# Mutating a Minibinder Against a Sphingomonadales Toxin

A histidine lies amid the helical surface of the target, a toxin from Sphingomonadales, where it meets a phenylalanine and a leucine of an 85-residue minibinder. Hydrophobic and charged side chains surround it, and a target strand runs along one edge of the site.

Target sequence: MSSYKISQRADEDILSIARYTIATFGAQQAEIYHAGLHKTFDFLASNPAAARERTEIDPPVRAHRYQSHLVVYEIAENGDVLILRVPHAKTDWLND

Starting binder sequence: SIFMAKKNKELEKIAEEIIEAAEKGDEKEVEKLLKELKEEARRVAEAASGGEASFFILIRAANMFYLLSVDANKNVTLYSAEIDE

Modelled complex:
């Protein structure tokens, strides 16, 4: 069975999103956003090939759109999904 | 570390206990405390009116990430993942 892990950098991204969504939209809307984000992680763990591998990037990664963010991930040797980053969809996340 | 969308002393105390147990490697105590966190979150949600019920908690405990989520219908969900070094 596939599961997922979160990188240190993705953990930091998630915390930043939590702070932003609380400050901007309040607790109710922030809860909705974060519940959906984590359901997206579950979906990717069950469907690791849902996004194409972006071989133009070295090492290659996959990116799946969730609302205003991209879930950037890879598939580990054991089949687990590793969530690498959760950048805002309009940022240059490859160079930051 | 703990991030709470709404402050609550009882939830914060349980979350701190989870962090302490995880640092000691006491996996059975972590599981027990996670169940207590869900039960307390349900009590907090049931005491709240309407949309006031919804909130979430992020907990980073040793190498684990937890999101406890309470939706507007008072459903409590725990999401977890290992934090990869």
């Amino acid at each position: 069975m596939s599961s997922y892990k979160i990188s240190q950098r993705a953990d930091e991204d998630i915390l930043s999103i939590a702070r932003y969504t609380i400050a901007t939209f309040g607790a109710q809307q922030a809860e909705i956003y974060h519940a959906g984000l984590h359901k997206t992680f579950d979906f990717l763990a069950s469907n690791p090939a849902a996004a194409r591998e972006r071989t133009e990037i070295d090492p290659p990664v996959r990116a799946h759109r969730y609302q205003s963010h991209l879930v950037v991930y890879e598939i580990a040797e054991n089949g687990d999904v590793l969530i690498l980053r959760v950048p805002h969809a309009k940022t240059d996340w490859l160079n930051d | 570390s703990i991030f709470m969308a709404k402050k609550n002393k009882e939830l914060e105390k349980i979350a701190e206990e989870i962090i302490e147990a995880a640092e000691k490697g006491d996996e059975k105590e972590v599981e027990k405390l996670l169940k207590e966190l869900k039960e307390e979150a349900r009590r907090v949600a049931e005491a709240a009116s309407g949309g006031e019920a919804s909130f979430f908690i992020l907990i980073r405990a040793a190498n684990m990430f937890y999101l406890l989520s309470v939706d507007a219908n008072k459903n409590v969900t725990l999401y977890s993942a290992e934090i990869d070094e």

All structures and binding effects described here are predicted by computation, and none is measured.

In the starting design, binder Phe3, Phe56, Phe65, Leu67 and Tyr79 cover the target's helices, while the binder's fourth strand pairs with the target backbone at Ile6 and Gln8. Each mutant is made from the best design so far and compared with it.

## Phe55 to Arg

Binder Phe55, on the second strand, only grazes target Glu31. The predicted effect of mutating it to Arg is a large impairment. The mutant has no reliable placement on the target, although arginine could in principle pair with glutamate. The phenyl ring may instead serve the binder's own fold, and Phe55 stays.

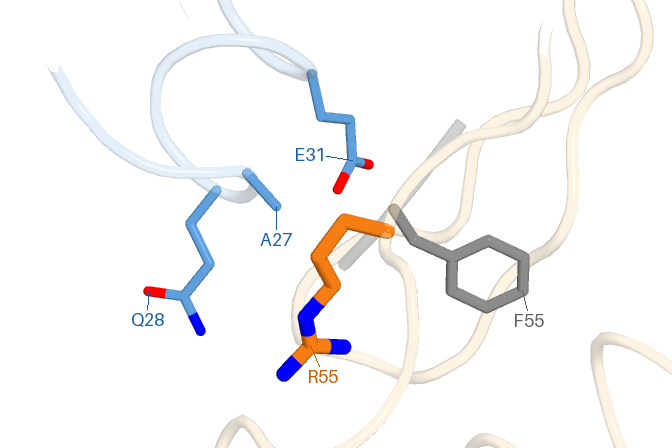
Phe55 to Arg near target Ala27, Gln28 and Glu31, with the old side chain gray, the new one orange and target residues blue. The close-ups each come from a single predicted structure, whose polar contacts are dashed; a bond that most other predictions lack is treated as absent in the text.

## Phe55 to His and Ile83 to Tyr

This mutant puts His in place of binder Phe55, near target Glu31, and Tyr in place of fourth-strand Ile83, which rests against target Gln8. Predicted binding is far worse than that of the best design so far. No dependable complex emerges, so the harm cannot be assigned to either the more polar ring at 55 or the added bulk at 83. Both are dropped.

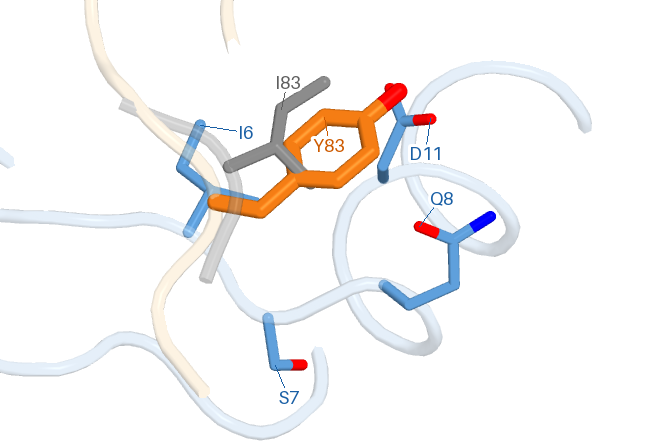
Ile83 to Tyr, laid onto the earlier pose, with target Ile6, Ser7, Gln8 and Asp11.

## Arg60 to Tyr and Asp84 to Tyr

Binder Arg60, on the second strand, forms a salt bridge with target Asp11. Binder Asp84, on the fourth, touches target Lys5 and Leu82 and makes backbone hydrogen bonds to Ile6 and Gln8. With both mutated to Tyr, the computed verdict is unfavorable, and neither is kept.

Tyr60 still touches target Asp11 and hydrogen bonds to it, while Tyr84 retains the old contacts and also lies against target Ile6 and Ser7. Losing the charge pair may outweigh the added contact, though the two effects are not separated.

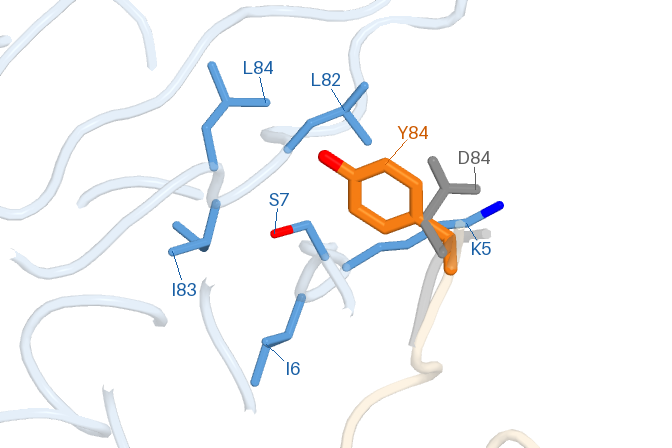
Asp84 to Tyr with target Lys5, Ile6, Ser7, Leu82, Ile83 and Leu84.

## Val70 to Tyr

Binder Val70, on the third strand, has only marginal contact with target Glu31. The Tyr mutant is expected to lose much of its affinity and is set aside. Its position on the target is uncertain, and the contacts do not explain the loss. Perhaps the large ring disturbs the binder's internal packing.

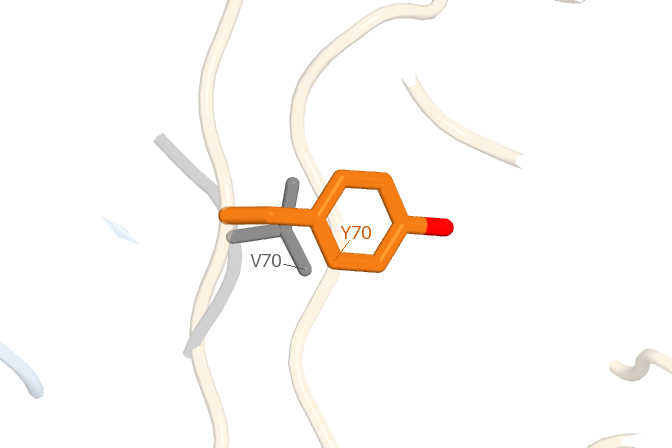
Val70 to Tyr, with no target residue close enough to draw.

## Phe56 to Asp and Arg60 to Glu

On the binder's second strand, Phe56 nestles among target Ala18, Ile22, Ala30, Glu31 and His34, and Arg60 pairs with target Asp11. Mutating them to Asp and Glu, respectively, brings a predicted impairment.

The binder adopts a different pose. Asp56 forms salt bridges with target Arg9 and Arg85, close to the like charge of target Asp13, and Glu60 pairs with target Arg65. The original site probably disfavors these acids because it carries Asp11 and Glu31. New salt bridges need not mean a better design, and both mutations are discarded.

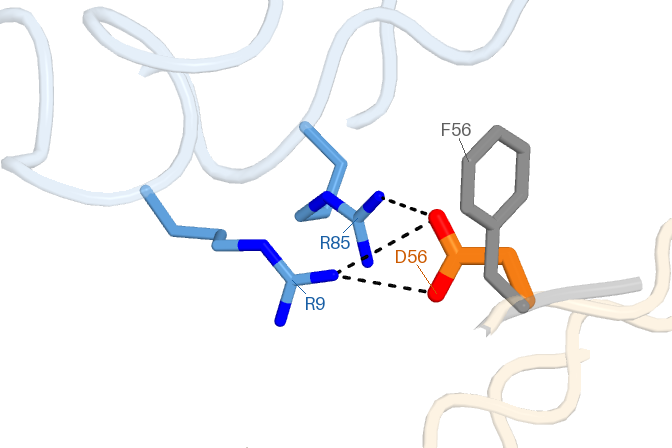
Phe56 to Asp with target Arg9 and Arg85, the old binder laid onto the new pose.

## Val70 to Thr

Binder Val70, at the fringe of target Glu31, now becomes the similarly shaped Thr. Modelled binding falls far below that of the best design so far, with no trustworthy pose. Since Thr and Tyr both fare badly, size alone is an unlikely explanation. The position seems to need a side chain both compact and nonpolar, so Val remains.

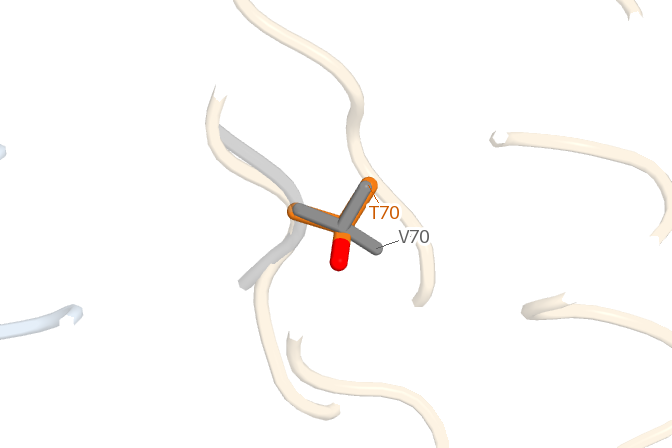
Val70 to Thr, laid onto the earlier pose, with no target residue near enough to draw.

## Ser54 to Leu

Ser54 sits in a binder loop against target Gln28. For its mutation to Leu, the predicted verdict is strongly unfavorable. Leu54 touches the same glutamine, so the contacts offer no clear cause. A bulky hydrophobic group may fit poorly between the loop and this polar neighbor, and it is not retained.

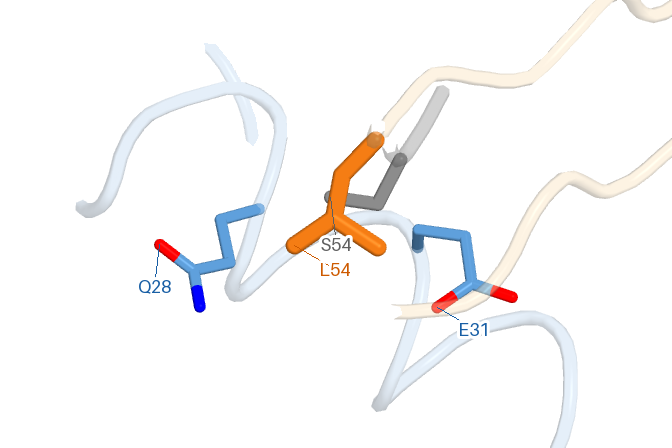
Ser54 to Leu with target Gln28 and Glu31.

## Ile83 to Gln

Binder Ile83, which leans on target Gln8, is here mutated alone, to Gln. The mutant is predicted to lose a great deal of affinity, and no well-defined complex results. Isoleucine branches at its beta carbon and favors extended strands, so it may hold this segment in shape for backbone pairing. Ile83 stays.

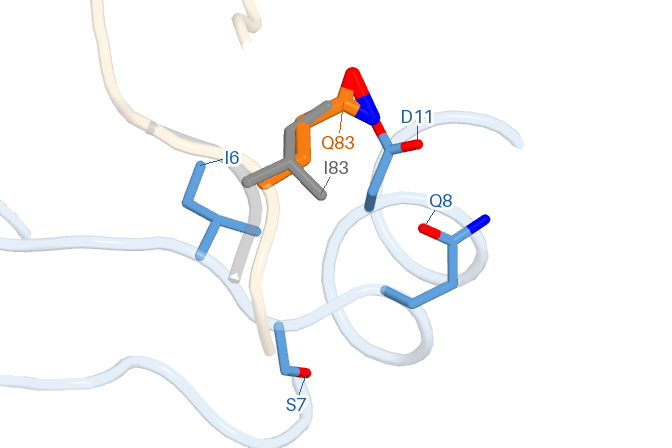
Ile83 to Gln, laid onto the earlier pose, with target Ile6, Ser7, Gln8 and Asp11.

## Gly51 to Pro and Ser54 to Ala

In the binder loop, Gly51 brushes target Gln28 and Ser54 lies against it. Mutating them to Pro and Ala, respectively, gives a predicted improvement.

Both new residues rest on target Gln28, although binder Asp84 loses its backbone hydrogen bond to target Gln8. Proline may stiffen the loop, and alanine may fit where leucine is too large, but neither can be credited alone. Both are carried forward in the new best design so far.

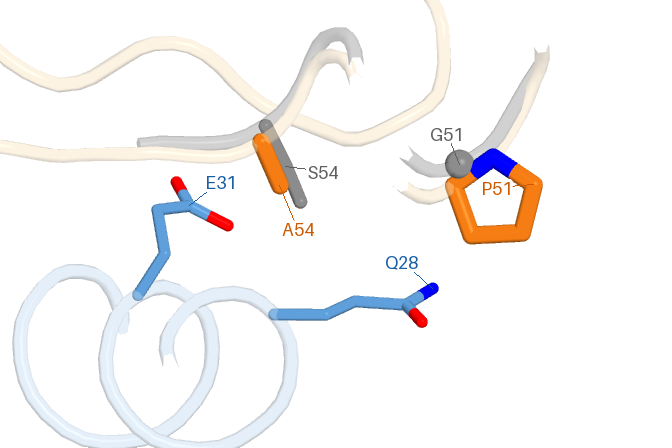
Gly51 to Pro and Ser54 to Ala with target Gln28 and Glu31.

## Arg60 to Leu

Binder Arg60, the salt-bridge partner of target Asp11, becomes Leu. Computed binding is much weaker than that of the best design so far, and the mutant cannot be placed with confidence. Leucine offers a carboxylate neither charge nor hydrogen bonds. Together with the mutants containing Tyr60 and Glu60, this suggests that the positive charge matters, and Arg is kept.

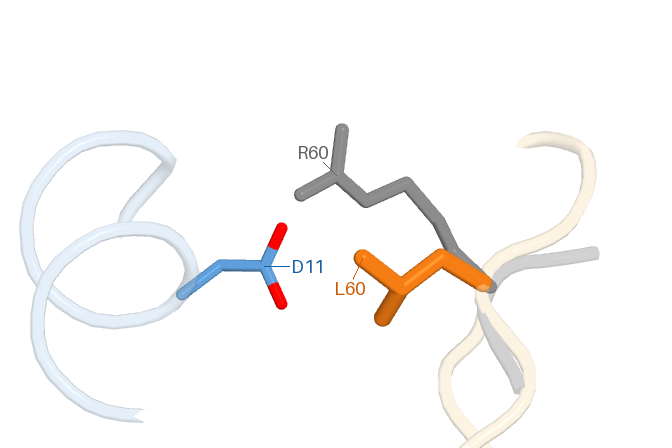
Arg60 to Leu, laid onto the earlier pose, with target Asp11.

## Phe55 to Arg alongside Pro51 and Ala54

Binder Phe55, still just skimming target Glu31, is mutated to Arg with the altered loop in place. The computed verdict is again strongly unfavorable, with no convincing pose. The loop does not rescue this mutation, which fits a structural role for the phenylalanine. Phe55 remains.

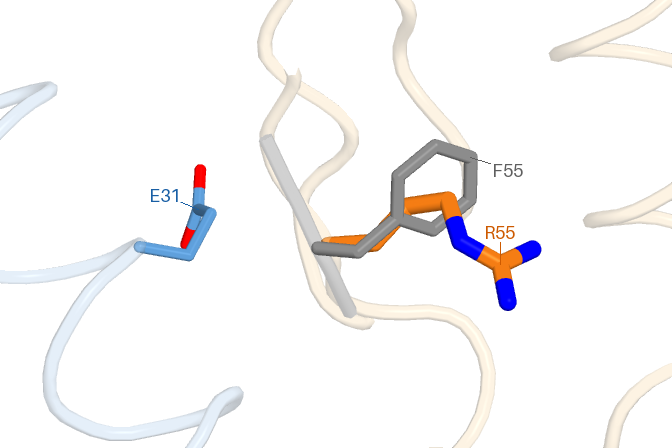
Phe55 to Arg with target Glu31.

## Glu82 to Asp

Binder Glu82, on the fourth strand, lies against target Lys5, forms a salt bridge with it and shares a backbone hydrogen bond with target Ile6. The Asp mutant is expected to keep about the same affinity.

The shorter acid loses the salt bridge but preserves the other contacts. Meanwhile, binder Arg60 gains a hydrogen bond to the backbone of target Asp11 and contact with target Leu15. Either these changes compensate or the bridge contributes little. The best design so far retains Glu82.

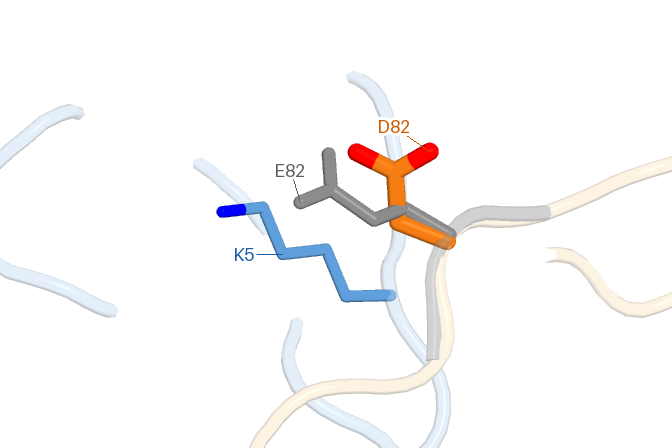
Glu82 to Asp with target Lys5.

## Leu67 to Asn

Binder Leu67, on the third strand, lies across target His34 and His38. Its mutation to Asn is predicted to be a severe impairment, leaving the bound arrangement unresolved. Histidine rings present flat faces to a nonpolar side chain, and a polar amide probably covers them poorly while costing more to remove from water. Leu67 stays.

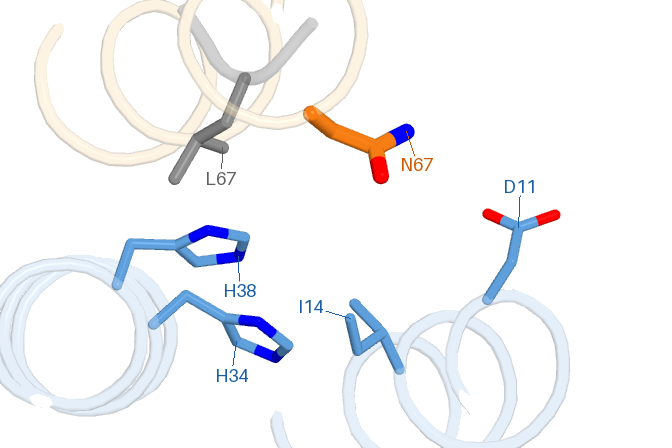
Leu67 to Asn, laid onto the earlier pose, with target Asp11, Ile14, His34 and His38.

## Leu58 to Met

Binder Leu58, on the second strand, touches target Leu15. After its mutation to Met, predicted binding is better than that of the best design so far.

Met58 instead reaches target Ile14, Ala18 and His34, probably because its longer, unbranched chain can settle between the helices. Elsewhere, binder Arg60 gains a hydrogen bond to the backbone of target Asp11, and binder Glu82 loses its salt bridge with target Lys5. Met58 is carried forward.

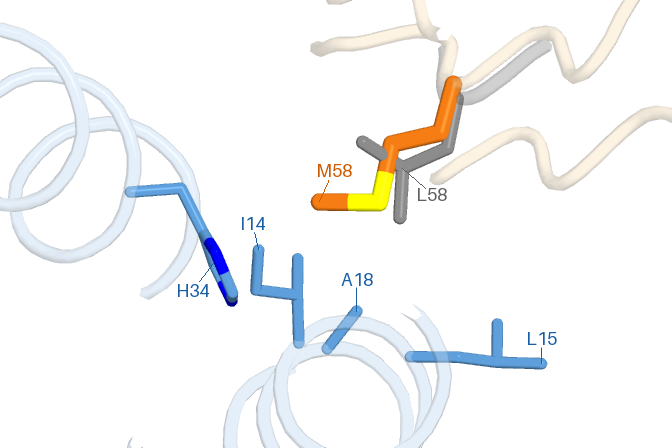
Leu58 to Met with target Ile14, Leu15, Ala18 and His34.

## Glu82 to Arg and Asp84 to Pro

Binder Glu82 and Asp84 both touch target Lys5 and hydrogen bond to the backbone of target Ile6. Asp84 also meets target Leu82 and has regained its backbone bond to Gln8. With Arg at 82 and Pro at 84, the modelled verdict is strongly unfavorable.

No credible pose is found. Arginine may repel target Lys5, and proline lacks the amide hydrogen used in strand pairing. Either could be responsible, and neither is kept.

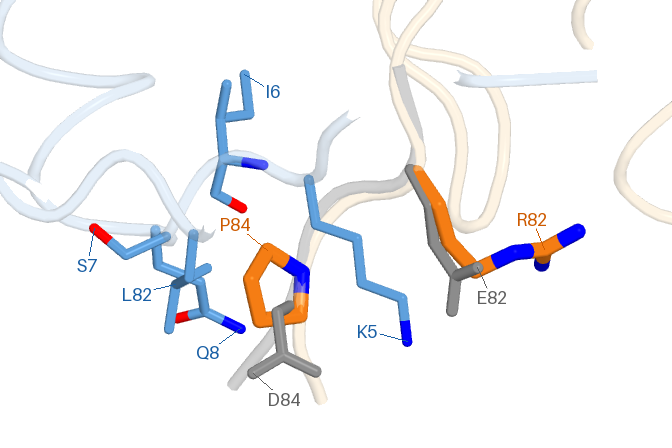
Glu82 to Arg and Asp84 to Pro, laid onto the earlier pose, with target Lys5, Ile6, Ser7, Gln8 and Leu82.

## Ala5 to Phe and Ile83 to Phe

Binder Ala5, in a loop, lightly contacts target Ile22 and Ala27, while binder Ile83 now rests on target Ile6 and Gln8. With Phe at both positions, affinity is expected to drop sharply. The complex is poorly defined, and either ring might crowd its surroundings. Both are rejected, like the other replacements of Ile83.

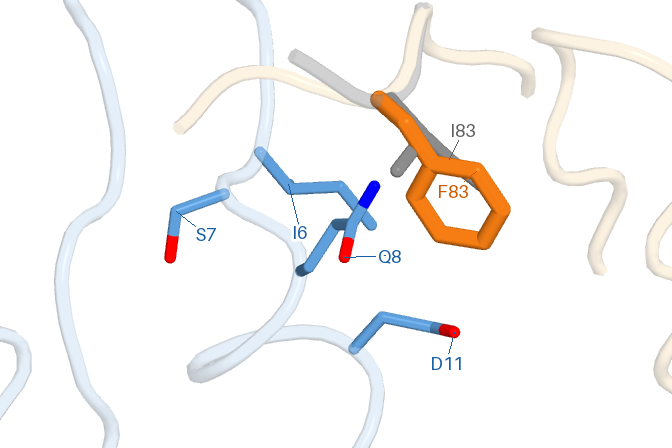
Ile83 to Phe, laid onto the earlier pose, with target Ile6, Ser7, Gln8 and Asp11.

## Asp84 to Val

Binder Asp84 touches target Lys5 and Leu82 and pairs through its backbone with target Ile6 and Gln8. Its mutation to Val is a predicted improvement.

Val84 keeps all these contacts. Binder Glu82 recovers its salt bridge with target Lys5, while binder Arg60 loses its hydrogen bond to the backbone of target Asp11. Valine favors strands, and its compact nonpolar side chain plausibly suits target Leu82 and the hydrocarbon stem of Lys5. The mutation is kept.

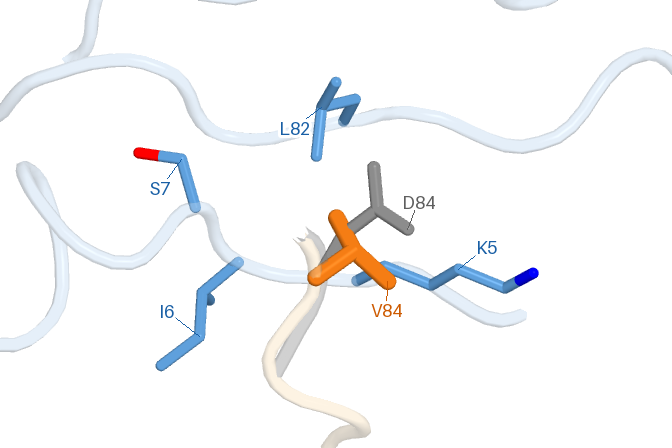
Asp84 to Val with target Lys5, Ile6, Ser7 and Leu82.

## Gly51 to Pro, Ser54 to Ala, Leu58 to Met and Asp84 to Val together

The best design overall carries these four mutations. Its predicted binding is far better than that of the starting design, and its interface is modelled with confidence.

Final binder sequence: SIFMAKKNKELEKIAEEIIEAAEKGDEKEVEKLLKELKEEARRVAEAASGPEAAFFIMIRAANMFYLLSVDANKNVTLYSAEIVE

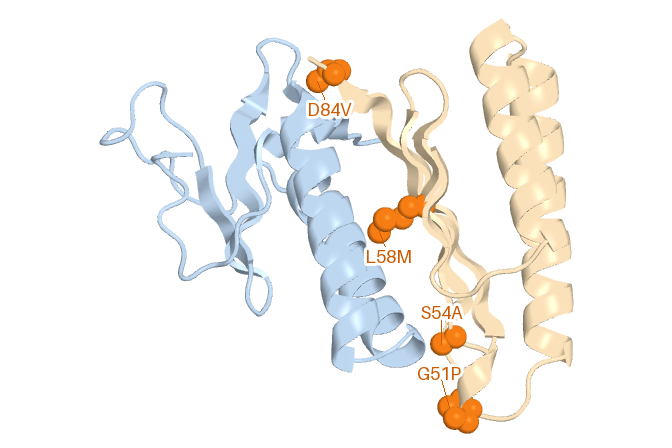
The whole final complex, with the target pale blue, the binder pale orange and side chains that differ from the start as orange spheres.

## What this target wants from a binder

The predictions favor a hydrophobic sheet laid over the target's helices. Binder Phe56, a flexible Met58 and a nonpolar Leu67 gather around target His34. Binder Phe3, Phe65 and Tyr79 extend this surface, and Ser69 hydrogen bonds to target Glu31, though no mutant tests these positions. At the margins, the preferred binder has a positive Arg60 facing target Asp11 and the compact Pro51 and Ala54 pair against target Gln28.

Along the binder's fourth strand, the predictions favor intact backbone pairing with target Ile6 and Gln8, beta-branched hydrophobic residues at 83 and 84, and either Glu or Asp at 82.

They disfavor removing the binder's positive charge at 60, placing Leu at 54, or introducing polar amides at 67 or 83. Asp56, Arg82, Pro84 and aromatic rings at 5 or 83 are also suspect, though each appears only in a double mutant. Binder Phe55 and Val70 are best left alone: they scarcely meet the target, yet every mutant that replaces either is predicted to bind far worse.